Sequence changes in a minibinder against a putative exported protein from Bacteroides

The target is a putative exported protein from Bacteroides.

Target sequence: MKTITFFKRVLASAALVSVCGFACATNNGKQFIHNDTMEGGKLVCREIYAMNDAASGILNPVKMYKYSYDTDQQKTVKSTYAWNIFKNTWETESRTVISRYETETSVEYSVWNKEKGSFDLSKKIYIHN

Starting binder sequence: NKKLKKLKRELKSRIIQAFMKNLEANPSGDPAYREIAAALGVDASEDSEEVDEAYKQYLFNLIDKLKAELDKVDAALAQ

Predicted starting complex, target first:
């Protein structure tokens, strides 16, 4: 439970940039909208869309995050998917894995390598508990 | 040692946030991303592999710096 609560607060603080009232009035840049799926009070999926043209109201898929929480093994996985506009499907992009052990916590970030069909480790650290 | 334990929790949280918030997500909301784009002469609203790679390296460097500070705190707590 405490691991899930901690991860939920970290993810909540990482929410997309919210409204900047004055900047929004003077800037017609991209805006991002998200659709969150909650399960038992925990975020399990966040879909992110871009609105490139406010007049059209068309939403284009950009990113999707999926979250899994394994309290028995004290592991949390954030999986990131990018939208492929040619195939109209989500494709694996990266993942972050937090693993808690008795005396340490590891955090690793890996990027999907399409040529290998596997993840390449990009960054990993250990934190003493 | 209350101050050191509080700092340890804060450093752990910042490291995890850097892994979660900015390594793979929409980076345009981070002021650091916009600063990097500006330094490279790229509009932050445009897709740029060069800016994305520079931003990733910025985050990796931040994680390394935070980990170094955390190691100092751990050493102090181990006395």
């Amino acid at each position: 439970m405490k691991t899930i609560t901690f991860f939920k607060r970290v993810l909540a603080s990482a929410a997309l940039v919210s409204v900047c009232g004055f900047a929004c009035a003077t800037n017609n840049g991209k805006q991002f909208i998200h659709n969150d799926t909650m399960e038992g009070g925990k975020l399990v999926c966040r879909e992110i869309y871009a609105m490139n043209d406010a007049a059209s109201g068309i939403l284009n898929p950009v990113k999707m995050y999926k979250y899994s929480y394994d309290t028995d093994q004290q592991k949390t996985v954030k999986s990131t998917y990018a939208w492929n506009i040619f195939k109209n499907t989500w494709e694996t992009e990266s993942r972050t894995v937090i693993s808690r052990y008795e005396t340490e916590t590891s955090v690793e970030y890996s990027v999907w390598n399409k040529e290998k069909g596997s993840f390449d480790l990009s960054k990993k650290i250990y934190i003493h508990n | 040692n209350k101050k050191l334990k509080k700092l340890k929790r804060e450093l752990k949280s910042r490291i995890i946030q850097a892994f979660m918030k900015n390594l793979e997500a929409n980076p345009s909301g981070d002021p650091a991303y916009r600063e990097i784009a500006a330094a490279l002469g790229v509009d932050a609203s445009e897709d740029s592999e060069e800016v994305d790679e520079a931003y990733k390296q910025y985050l990796f460097n931040l994680i390394d710096k935070l980990k170094a500070e955390l190691d100092k705190v751990d050493a102090a707590l181990a006395q």

All structures and effects on binding described here are computed, and none comes from experiment.

Round 1 changes the binder from M to Q at position 20 and from D to Y at position 74. M20, in helix 1, lies against target K78 and T96 and makes a backbone hydrogen bond to K78, while D74, in helix 3, grazes target H128. The pair is predicted to be strongly deleterious. No reliable complex emerges, and the effects of the two changes cannot be separated.

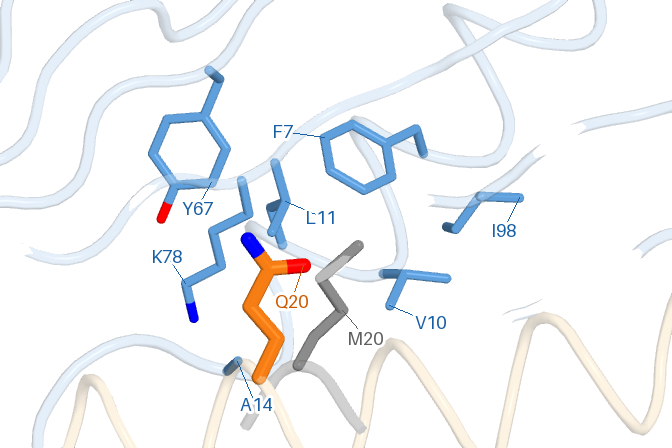
M to Q at position 20 near target Y67, K78 and I98, with the old side chain gray, the new one orange and target residues blue. Here and below, any dashes link polar atoms that lie close in one sampled model; only those that persist from model to model count as bonds in the text.

Round 2 changes D to L at position 74, again beside target H128. This is predicted to weaken binding greatly, leaving the binder's placement uncertain. The slight original contact does not explain the result, although leucine may be ill suited to a probably exposed site.

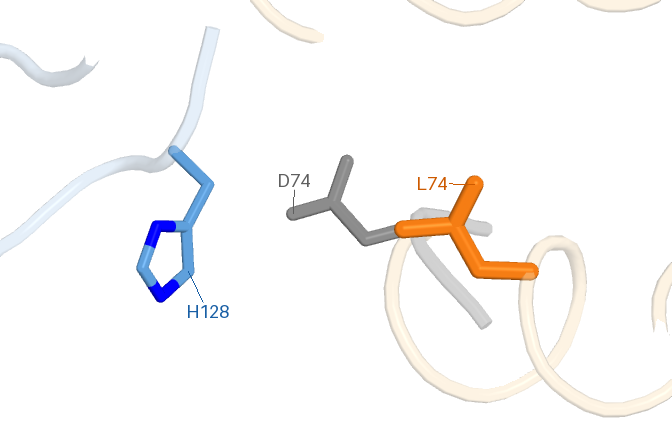
D to L at position 74, with target H128.

Round 3 changes K to E at position 65, a helix 3 site with no persistent target contact. The variant is a better predicted binder and becomes the parent sequence. E65 also makes no lasting contact, but the binder shifts on the target. The charge reversal may act indirectly, through the binder's own helices or its overall charge.

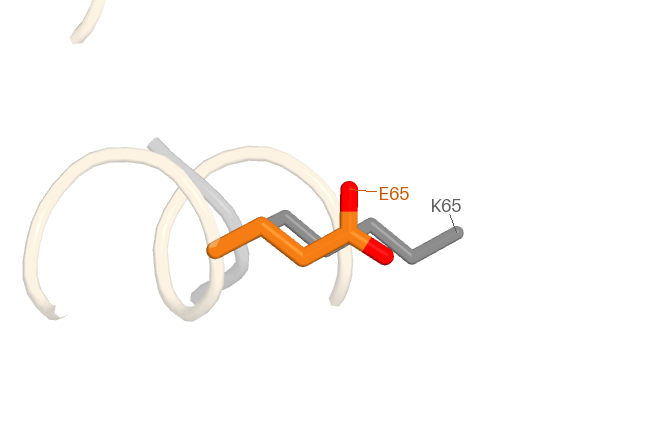
K to E at position 65, with no target residue close enough to show.

Round 4 combines I to V at position 16 with F to R at position 19, both in helix 1. I16 lightly contacts target I98, R100 and V107, whereas F19 rests on target V107, E108, Y109, K123 and I125. The result is a much poorer predicted binder with no dependable bound structure. Burying a charge in this largely nonpolar patch is a plausible cause, though neither change is tested alone.

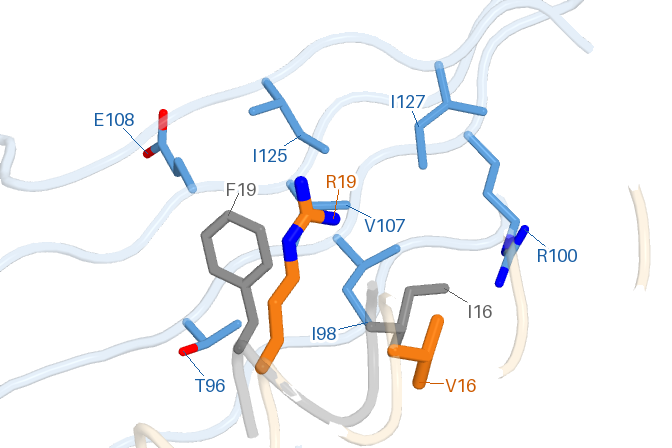
I to V at position 16 and F to R at position 19, with target I98, V107 and I125.

Round 5 changes N to I at position 22, where helix 1 meets target Y109. Binding is predicted to weaken sharply. The binder docks differently, with I22 only brushing target K78 and T96, which suggests that isoleucine does not support the original arrangement in this sequence.

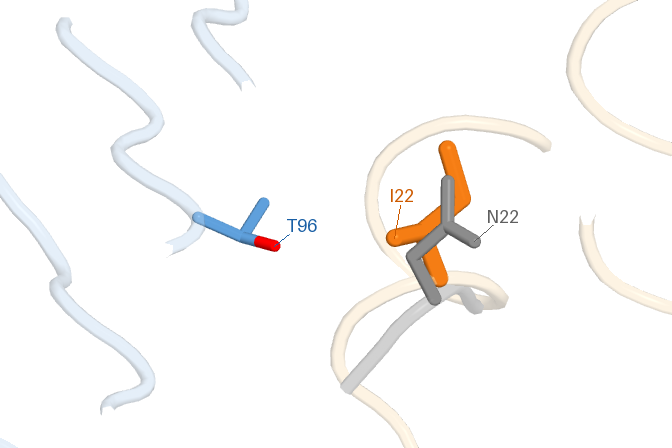
N to I at position 22, with target T96.

Round 6 changes E to R at position 24, a helix 1 residue that forms a salt bridge with target K78. The change is predicted to be highly deleterious, and no clear binding mode remains. Arginine probably turns attraction to the lysine into repulsion.

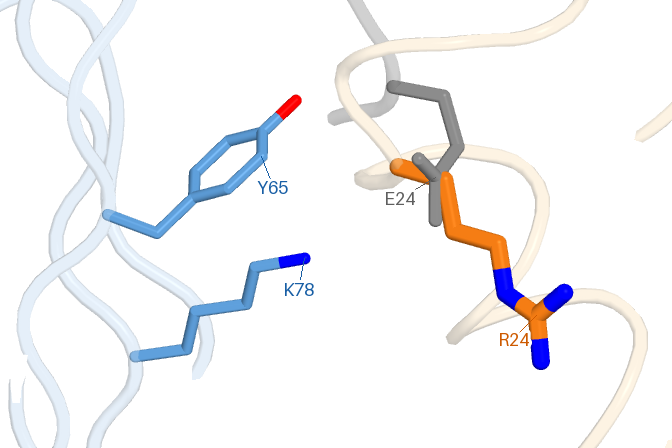
E to R at position 24, with target Y65 and K78.

Round 7 pairs I to W at position 15 with E to V at position 24. In helix 1, I15 sits against target I125 and I127, and E24 pairs with target K78. Together the changes are predicted to weaken binding severely, and the complex cannot be modelled reliably. Tryptophan may crowd the two isoleucines, and valine cannot form the salt bridge, so either could be responsible.

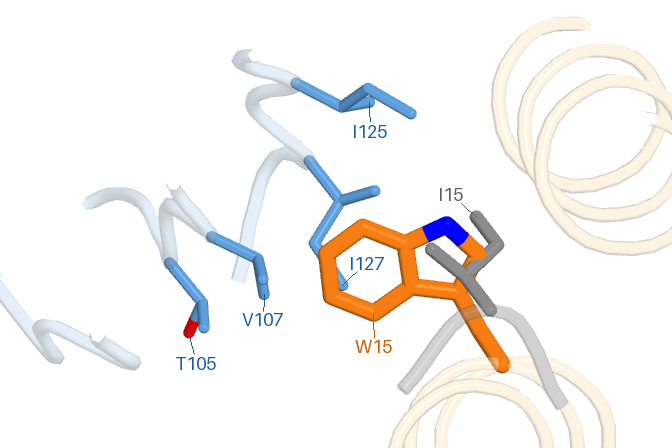
I to W at position 15, with target V107, I125 and I127.

Round 8 changes F to I at position 60, where helix 3 leans on target Y109 and K123. This gives a far poorer predicted binder without a settled placement. A shorter, branched side chain probably cannot replace the flat ring against the tyrosine and the lysine's aliphatic stem.

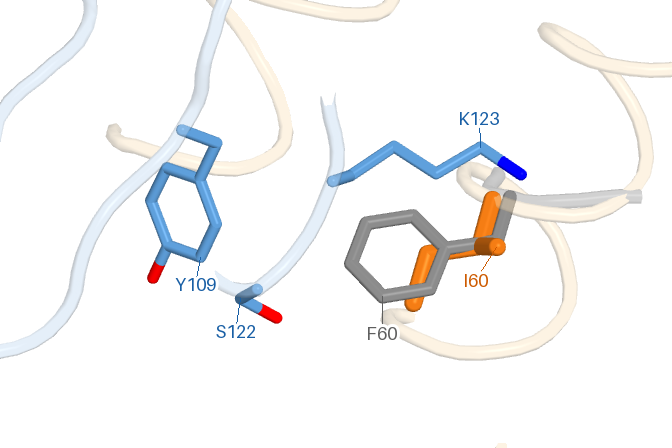
F to I at position 60, with target Y109, S122 and K123.

Round 9 introduces I to F at position 16 and E to D at position 24. I16 skims target I98, R100 and V107, and E24 bridges to target K78. The combination is predicted to be strongly deleterious. In the shifted complex, F16 just reaches target R100, and D24 only grazes target Y67 and K78. Binder I15 also loses target I125, and binder F19 loses target E108. Aspartate may be too short for the salt bridge, and the larger ring may displace helix 1.

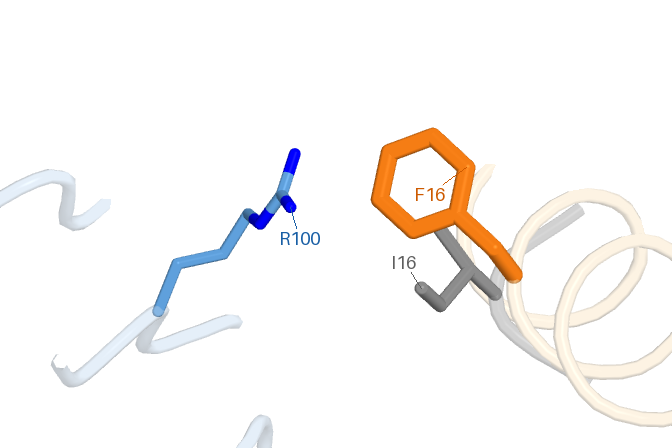
I to F at position 16, with target R100.

Round 10 changes S to E at position 45, a loop residue touching target N28. The effect is predicted to be neutral, and the parent sequence is kept. The binder shifts and E45 makes only marginal contact with target K30, apparently too little for the opposite charges to matter.

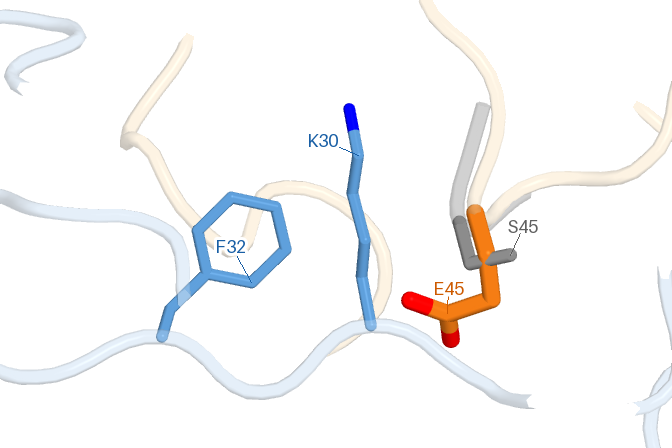
S to E at position 45, with target K30 and F32.

Round 11 combines F to W at position 19, on the target patch around V107, Y109 and I125, with S to K at position 45, next to target N28. The variant is a much poorer predicted binder and has no well-defined bound position. Tryptophan may be too large for the patch, although a contribution from the lysine cannot be excluded.

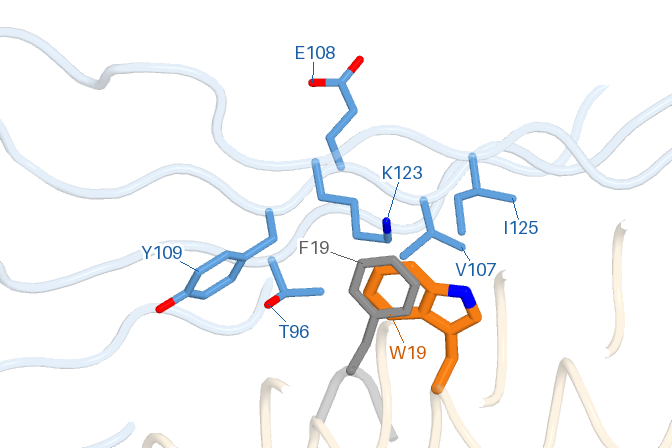
F to W at position 19, with target V107, Y109 and I125.

Round 12 changes S to G at position 45, removing the side chain beside target N28. This is predicted to be neutral and is not carried forward. G45 keeps only a faint contact with N28, so the serine probably contributes little.

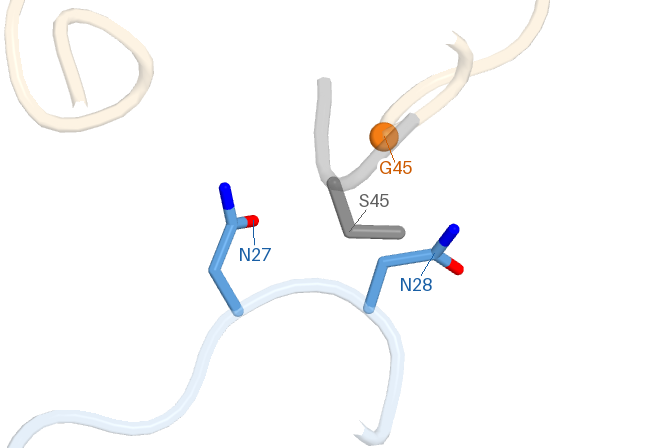
S to G at position 45, with target N27 and N28.

Round 13 changes A to R at position 25, a loop residue that touches target K63 and makes a backbone hydrogen bond to target Y65. Predicted binding is essentially unchanged, and the parent sequence stands. The binder shifts, with R25 still against K63 and binder E24 gaining contact with target Y65. That gain may offset the lost hydrogen bond and the closeness of two positive charges.

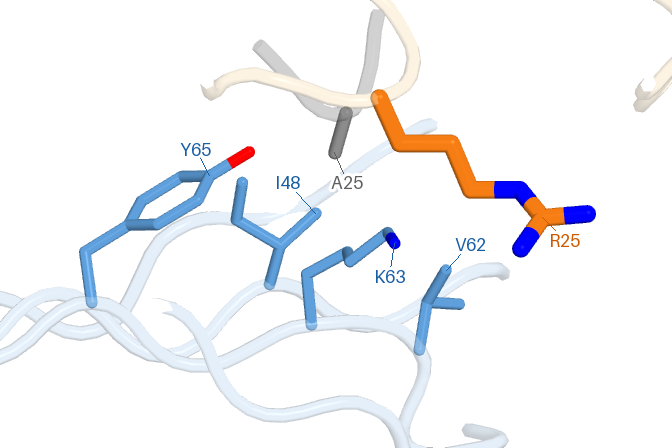
A to R at position 25, with target K63 and Y65.

Round 14 changes F to S at position 19, removing the ring that covers target V107, E108, Y109, K123 and I125. The change is predicted to weaken binding greatly, and no credible complex is obtained. Serine probably leaves this surface uncovered, which points to F19 as an anchor.

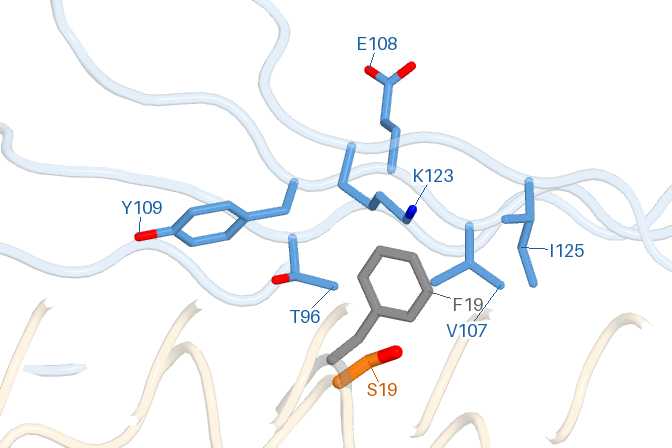
F to S at position 19, with target V107, Y109 and I125.

Round 15 combines N to I at position 22 with P to V at position 27. N22 contacts target Y109, and P27, in the loop after helix 1, has no consistent partner. The pair is predicted to be beneficial, and the variant becomes the parent sequence. The binder shifts, I22 lies against Y109, and V27 meets target F32 and I48. Binder L23 also gains target R95, and binder E24 gains target Y65. Because I22 alone is strongly disfavored in round 5, the valine makes the difference here, possibly by adding a hydrophobic foothold that keeps I22 on the tyrosine. Whether V27 would help without I22 is untested.

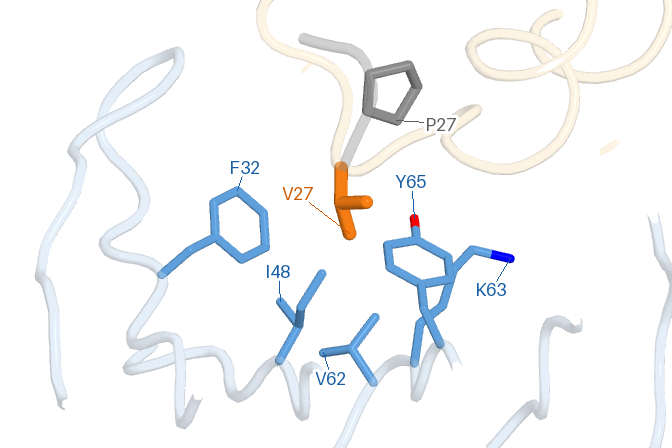
P to V at position 27, with target F32, I48 and Y65.

Round 16 makes two changes, I to E at position 15 and F to Y at position 60. I15 contacts target I125 and I127, and F60 contacts target Y109 and K123. A far poorer predicted binder results, with its placement unresolved. A carboxylate against two isoleucines is likely to be costly, and the added hydroxyl may also fit badly, but the effects are not separated.

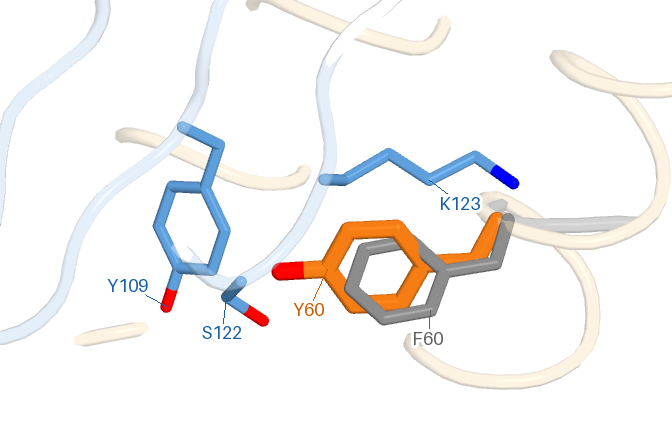
F to Y at position 60, with target Y109, S122 and K123.

Round 17 changes M to R at position 20, which rests on target K78 and T96. This is predicted to be strongly deleterious and yields no reliable complex. Both replacements tried here are more polar than methionine, so lost nonpolar packing is a plausible reason, and arginine may additionally repel K78.

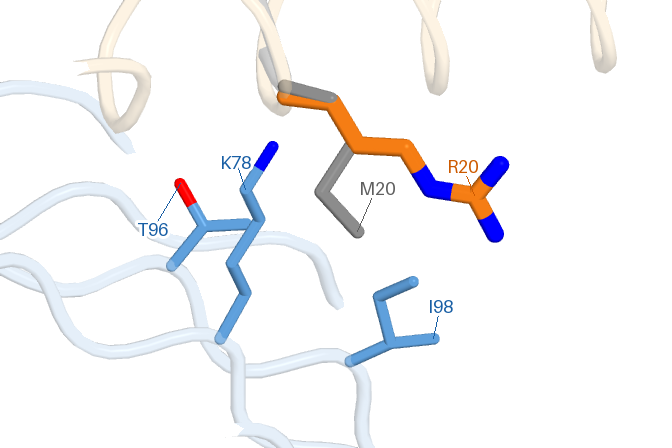
M to R at position 20, with target K78, T96 and I98.

The best design is that of round 15, which carries K to E at position 65, N to I at position 22 and P to V at position 27. It is a far better predicted binder than the starting design, and its interface is modelled with confidence.

Final binder sequence: NKKLKKLKRELKSRIIQAFMKILEANVSGDPAYREIAAALGVDASEDSEEVDEAYKQYLFNLIDELKAELDKVDAALAQ

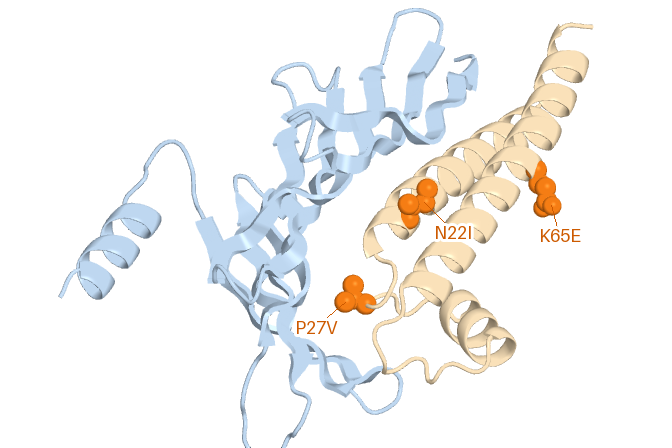
The final complex, with the target pale blue, the binder pale orange and side chains that differ from the start as orange spheres.

The predictions favor a binder that lays closely fitting nonpolar side chains across the target's strands. Phenylalanine at position 19 is central, covering target T96, V107, E108, Y109, K123 and I125. Around it, binder I15, I63 and L70 cover the target's I125 and I127 region, binder F60 rests on target Y109 and K123, and binder M20 and L23 lie around target K78. Valine at position 27, together with isoleucine at position 22, extends the interface to target F32 and I48. Acidic side chains complement the target's lysines, with binder E24 pairing with K78 and binder D64 with K123. The roles of binder L23, I63, D64 and L70 rest on modelled contacts alone.

The predictions disfavor serine at position 19, isoleucine at position 60, arginine at position 20 or 24, and isoleucine at position 22 while proline remains at 27. Bulkier or charged residues at positions 15 and 19 and a shorter acid at position 24 also appear unfavorable, though only in paired changes. Loop positions 25 and 45 tolerate the single changes tried without gain. Glutamate is favored over lysine at position 65 and aspartate over leucine at position 74, for reasons the contacts do not reveal.